The binder covers a surface of the chemotaxis protein CheX where an extended, largely nonpolar loop runs beside a helix and the edge of a sheet, with charged side chains around the rim. All structures and outcomes described here are computed predictions, and none has been tested experimentally.

The target sequence is MNDQDIQVFISGIRRYFESLRKDLKVVIEPPFIKEDEKPFLEYTGIIGISGKTRGAVCFTANGVMLENILRFLNEAPINGELICDLVGEIANTLSGNAREEFGRDFLISVPVVSTGGEVRFRFPKECRNYVIPIIWQTEKAYLLVCLT

The starting design, a 76-residue minibinder, is SRVERLMRVLARKGISSEELDRALAQLVEIAAKVDAQAAAGEEDPNLIESFEITLRFIAREFLGPDYERYRPYLEQ

In silico complex, binder last:
Amino acid sequence: MNDQDIQVFISGIRRYFESLRKDLKVVIEPPFIKEDEKPFLEYTGIIGISGKTRGAVCFTANGVMLENILRFLNEAPINGELICDLVGEIANTLSGNAREEFGRDFLISVPVVSTGGEVRFRFPKECRNYVIPIIWQTEKAYLLVCLT
Amino acid sequence: SRVERLMRVLARKGISSEELDRALAQLVEIAAKVDAQAAAGEEDPNLIESFEITLRFIAREFLGPDYERYRPYLEQ
């Protein structure tokens, strides 16, 4: 995955958060590669990737950020089921945006959701773990792009 | 160094913020790790790639339209 590929994901993140509220800025911190323990937070949405490349795209966040997003979407009452549905939907949206740019041979799965920071997904042994840190309304999240 | 060139360009353009300071601190830390491994005679290609990605992200994000003008100087 090259610099232009990372920009596709960054652009998708900006588009998602700006669609929630245009007057609130999302801050994206410098992306990096992490080969050791992945920074999974309380809720993780996982999209399996297949085709020309293989691996996963993961959006991981704490409950506070996800609750704030639900409030901007006028969802009430907020509960754990809605939070899990949201984190999966975010991962799916960001992966779908990337598919638009990468083309038909970037196949995405249905979302899988994990809680409590424990992610039971088999990552390809040769995948690179790109980490894109995200800050929105003082809350931190990560987009993890683990592709071969 | 490429880090010093980036800092010089940003300073000349009058670009300053807390966000930039935090991003540059991260870049300096990665650069120090790359230098330490190079001095030991071994290089982790993922650490080198992380340095490249971080440097290019900061340059692109904070130089904006000027990024392509300065890219050759920053890549030397």

Binder helix 3 lies along target loop residues I28 to E35 and reaches the adjoining helix, while binder helix 2 meets target V27 and P30. Each mutant is built on the running best, initially the starting design, and compared with it.

The first mutant is E49→D + F57→L, both in helix 3. Binder E49 forms a salt bridge with target R128 and a hydrogen bond with Y130, while F57 rests against target I10 and I28 to P31. Predicted binding goes down sharply. No reliable pose emerges, so new contacts cannot be read; the smaller side chains may fall short of their partners.

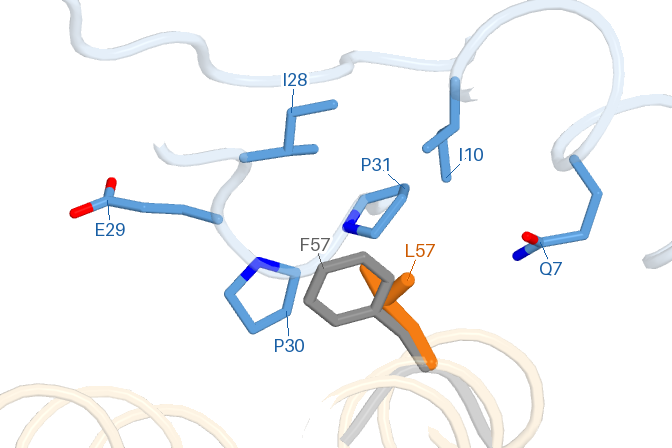
F57→L, overlaid on the earlier pose near target I10 and I28 to P31, with the old side chain gray, the new one orange and target residues blue. The close-ups each come from a single predicted structure, whose polar contacts are dashed; a bond that most other predictions lack is treated as absent in the text.

In I53→L + T54→A, the helix 3 isoleucine touches target I6, P31, I33 and Y130, and the threonine touches target P30 and hydrogen-bonds to the P31 backbone. The pair strengthens predicted binding and is carried forward. L53 now lies against target F32, I33 and Y130, while A54 only grazes the prolines. Leucine may fit this nonpolar patch well enough to offset the lost hydrogen bond, though neither edit is tested alone.

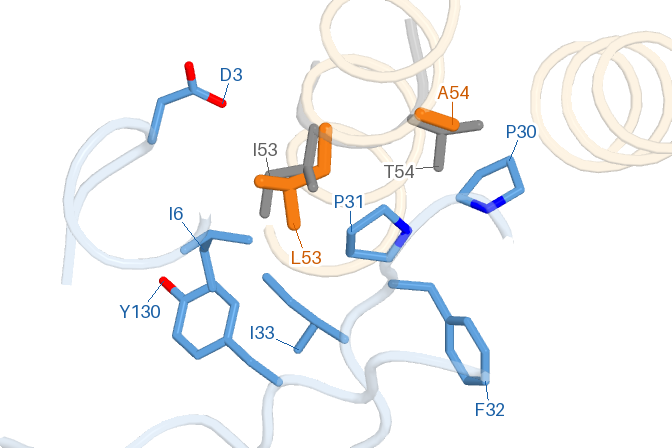
I53→L + T54→A beside target I6, P30 to I33 and Y130.

E49→Y + S50→Y replaces the partner of target R128 and Y130, along with a serine that touches target F32 and hydrogen-bonds to the I33 backbone. The verdict on predicted binding is much worsened. The binder cannot be placed with confidence, perhaps because bulky rings cannot reproduce these closely fitted polar contacts.

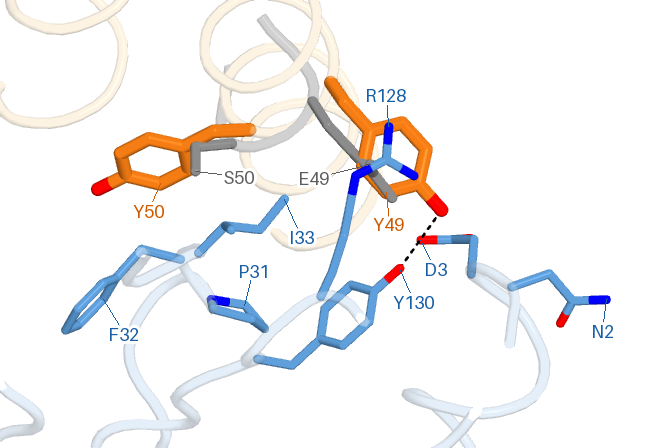
E49→Y + S50→Y near target F32, I33, R128 and Y130.

L53→E + F57→M alters the leucine against target F32, I33 and Y130 and the ring between target I10 and the loop. Of the two designs, the running best is predicted to bind far better. The mutant has no dependable pose. Burying a carboxylate among nonpolar groups is probably costly, and losing the ring may add to that cost.

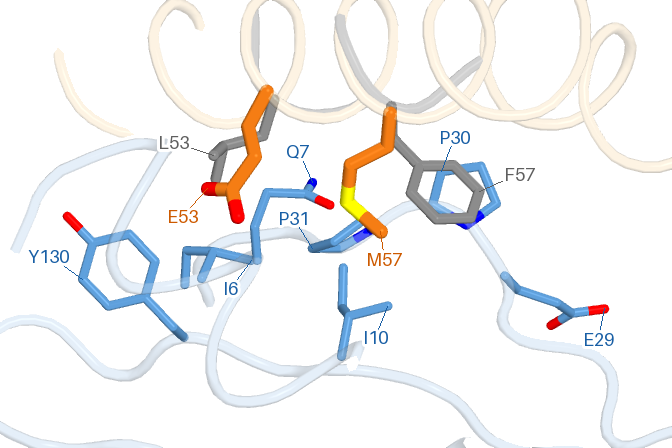
L53→E + F57→M, overlaid on the earlier pose near target I6, I10, P30, P31 and Y130.

A23→Q + S50→W changes a helix 2 alanine resting on target P30 and the serine bonded to the target I33 backbone. Computed binding goes down. Q23 gains a hydrogen bond to the target I28 backbone, but W50, though still touching target F32, loses the bond to I33. Binder N46 and L53 also lose some packing, suggesting that the large ring unsettles its neighbours.

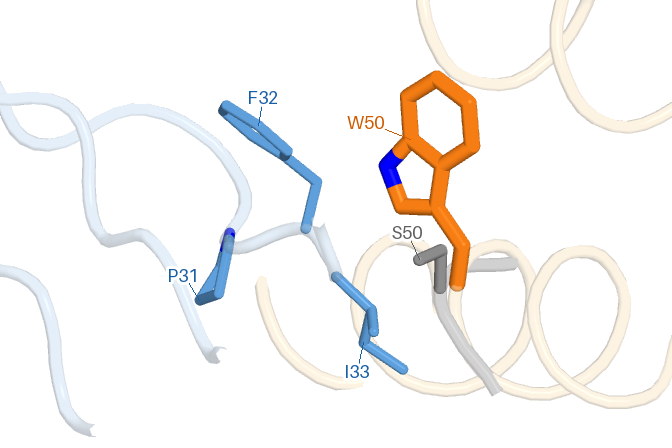
S50→W beside target P31, F32 and I33.

S50→I + L53→Y edits a serine and a leucine that both contact target F32 and I33. The combination greatly weakens predicted binding. No trustworthy pose remains. Isoleucine lacks the hydroxyl for the backbone bond, and tyrosine may be too large or polar for the leucine's site.

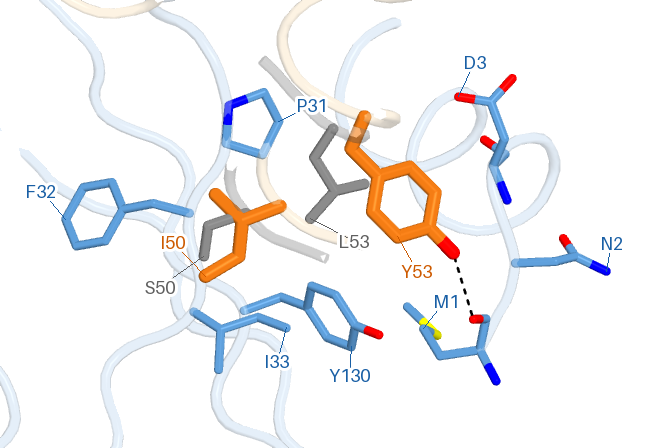
S50→I + L53→Y near target P31, F32, I33 and Y130.

In N46→Y + E49→Y, the helix 3 asparagine touches target I33 and hydrogen-bonds to E35 and R128, next to the glutamate that holds target R128 and Y130. Modelled binding is judged to worsen. Y46 lies against target I33 and E35, and Y49 against target I33 and R128, but the hydrogen bonds and salt bridge are gone. Packing alone seems a poor substitute at this charged edge.

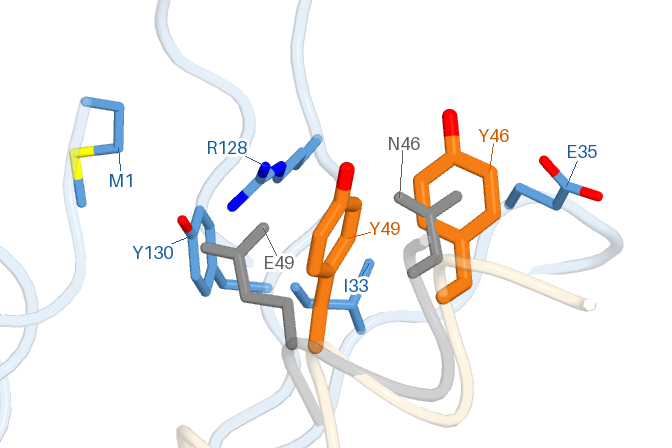
N46→Y + E49→Y beside target I33, E35, R128 and Y130.

E19→K + N46→Q reverses the charge of a helix 2 glutamate that pairs with target K25 and touches V27, and lengthens the amide bonded to target E35 and R128. Between mutant and running best, the prediction favors the running best. K19 merely brushes target V27, and Q46 keeps its packing without the hydrogen bonds. The extra methylene plausibly moves the amide out of register.

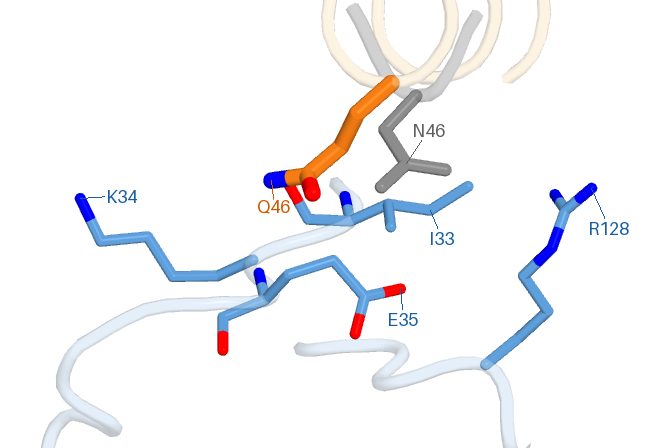
N46→Q near target I33, K34, E35 and R128.

A54→L + R56→E concerns helix 3 residues in only faint contact, the alanine with target P30 and P31 and the arginine with target D3. Predicted binding falls steeply. L54 presses on target P30, E56 touches target Q7 but sits near the like-charged D3, and helix 2 loses contacts with target K25, V27 and P30. Crowding and repulsion could both contribute.

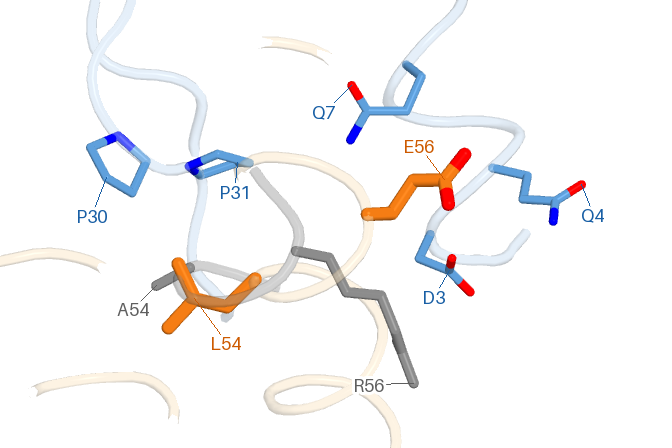
A54→L + R56→E near target D3, Q7, P30 and P31.

Q26→I + K33→R lies in helix 2, where the glutamine grazes target E29 and P30 and the lysine has no lasting target contact. These edits strengthen computed binding and are kept. I26 settles against target E29 and P30, while R33 stays free. Binder R56 gains contact with target D3 as R60 loses its salt bridge there, and binder E19 leaves target V27. Better nonpolar cover of the proline ring is a likely, though not isolated, cause.

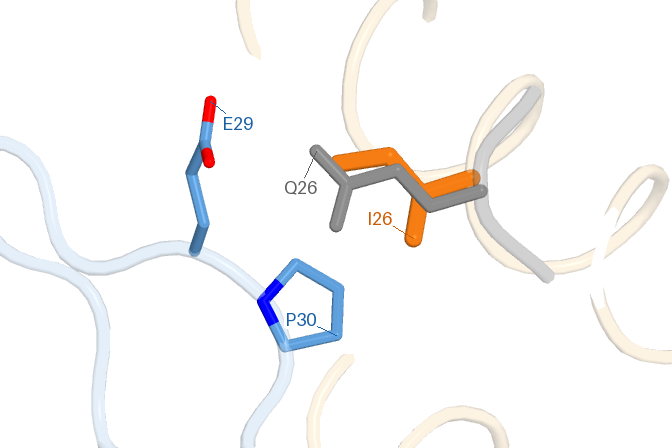
Q26→I beside target E29 and P30.

R8→A + F62→Y changes residues in helices 1 and 3, neither in steady contact with the target. The predicted verdict is improved binding, and both edits are retained. The new residues also make no steady contact. Binder E19 regains target V27 and some packing is lost elsewhere, but the contacts do not explain the gain.

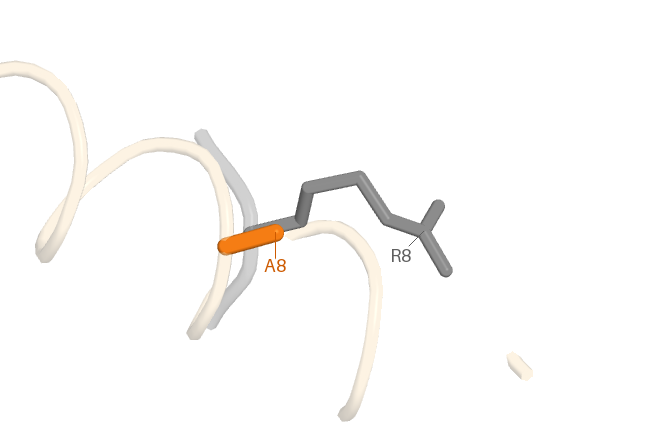
R8→A, with no target residue close enough to be drawn.

E49→I + F57→M replaces the glutamate bonded to target R128 and Y130 and the ring spanning target I10 and I28 to P31. Of the two designs, the better predicted binder is by far the running best. I49 touches target I33 and R128 without polar bonds, and M57 keeps the ring's partners except I28. Either the lost charge pair or the poorer loop coverage could be responsible.

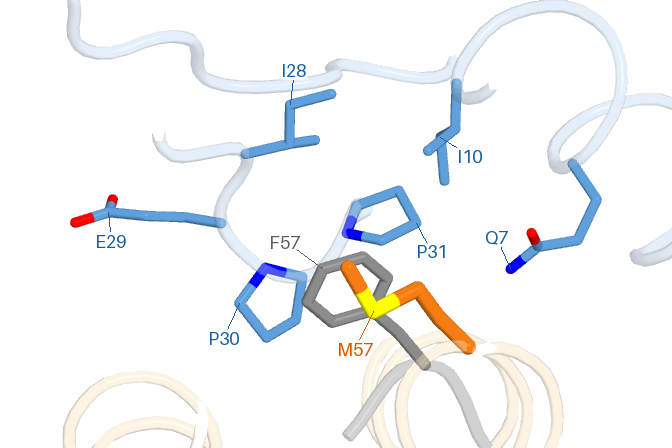
F57→M near target Q7, I10 and I28 to P31.

E19→D + E49→A shortens the glutamates paired with target K25 and R128, respectively. Expected binding goes down markedly. D19 has no stable contact, A49 scarcely reaches target I33 and R128, and binder A23 and L53 lose target P30 and I33, respectively. The result again suggests that E49 helps seat the binder.

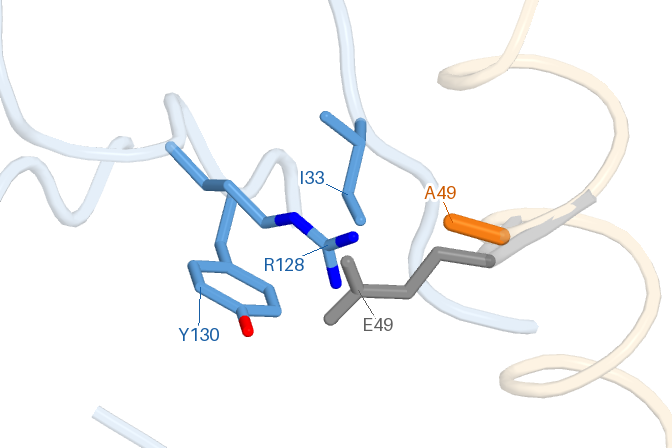
E49→A beside target I33, R128 and Y130.

E49→S + E61→D edits the helix 3 glutamates that form salt bridges with target R128 and R14, respectively. The pair weakens modelled binding. D61 preserves its bridge, whereas S49 makes only glancing contact with target I33 and R128, so position 49 is the likelier source of the loss.

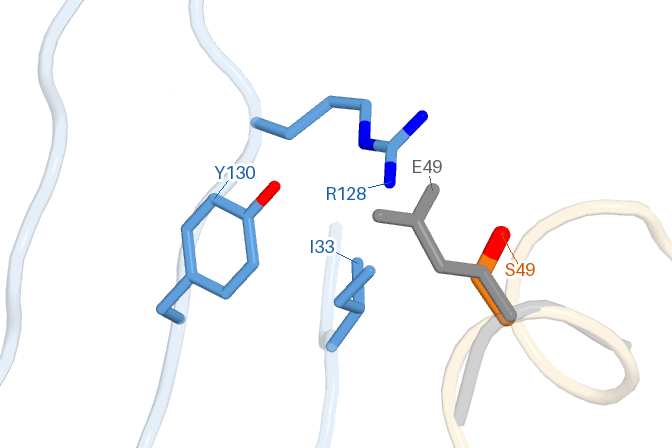
E49→S beside target I33, R128 and Y130.

In I26→M + N46→S, the isoleucine rests on target P30, and the asparagine lies against target I33 and E35 while hydrogen-bonding to R128. The verdict on computed binding is that it worsens. M26 covers target E29 and P30; S46 bonds to target E35 but gives up the packing and the R128 bond. Serine may be too short to span this site.

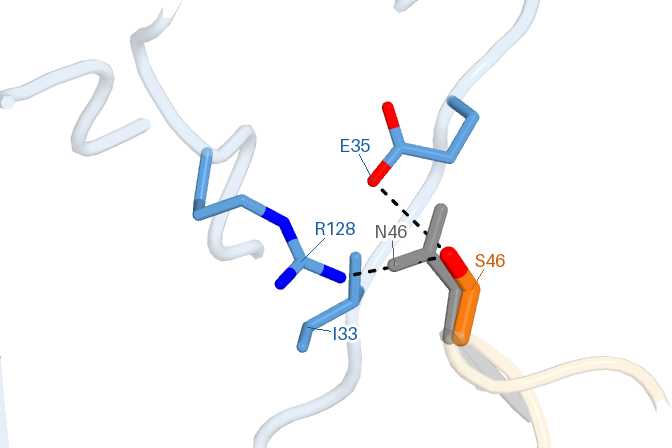
N46→S near target I33, E35 and R128.

E19→P + E43→P replaces the glutamate contacting target K25 and V27 and a binder loop residue with no steady target contact. Of the two designs, the mutant is predicted to bind better, and it becomes the running best. P19 touches target V27 without the salt bridge, and P43 remains free. No new contact explains the gain; the prolines may stiffen the binder in a useful shape.

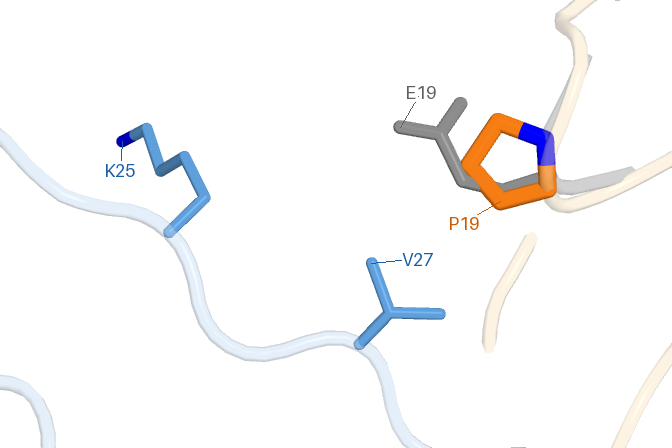
E19→P beside target K25 and V27.

P19→I + L53→H changes the proline on target V27 and the leucine against target F32, I33 and Y130. Predicted binding drops greatly. No reliable pose is found. As with glutamate and tyrosine at position 53, a polar group may be ill suited to this nonpolar patch, although losing the proline could also matter.

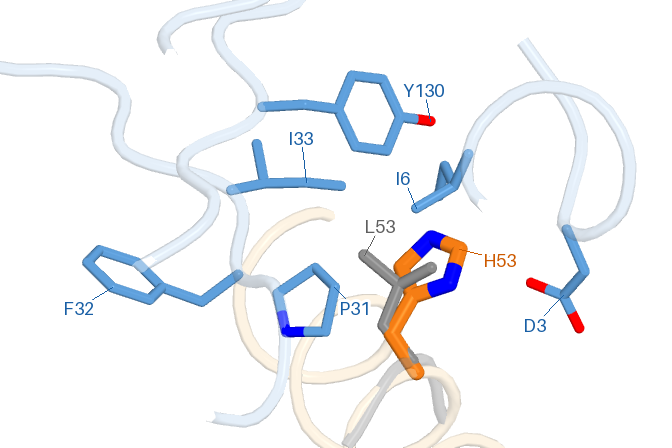
L53→H near target I6, P31, F32, I33 and Y130.

The best design overall carries R8→A + E19→P + Q26→I + K33→R + E43→P + I53→L + T54→A + F62→Y. It is predicted to bind far better than the starting design, with a confidently modelled interface.

Its sequence is SRVERLMAVLARKGISSEPLDRALAILVEIAARVDAQAAAGEPDPNLIESFELALRFIAREYLGPDYERYRPYLEQ

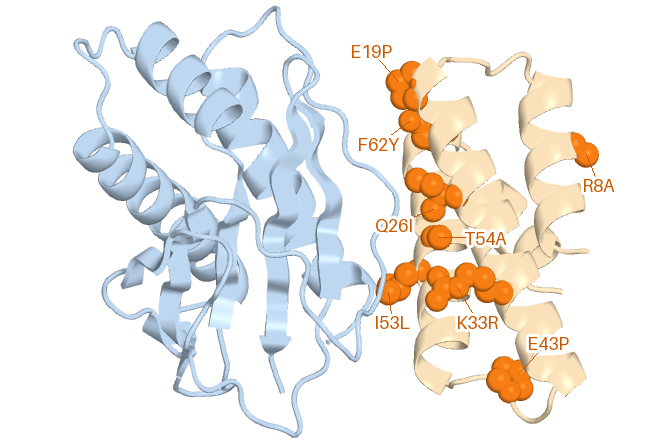
The whole final complex, with the target pale blue, the binder pale orange and side chains that differ from the start as orange spheres.

Because the edits come in pairs, the preferences of single positions remain inferences. The predictions favor a nonpolar centre over the target loop: leucine at binder position 53 against target F32, I33 and Y130, phenylalanine at 57 between target I10 and the loop, and binder A23, I26, A54 and I58 around target P30. Beside it they favor polar side chains of particular length, with N46 bonding to target E35 and R128, E49 to target R128 and Y130, and the small S50 to the target I33 backbone. At the rim, binder R22, R56 and E61 complement target E29, D3 and R14, respectively, whereas the salt bridge to target K25 appears dispensable. The predictions disfavor designs that replace binder N46, E49 or F57, add bulk at 50 or 54, put a polar group at 53, or bring an acid close to target D3.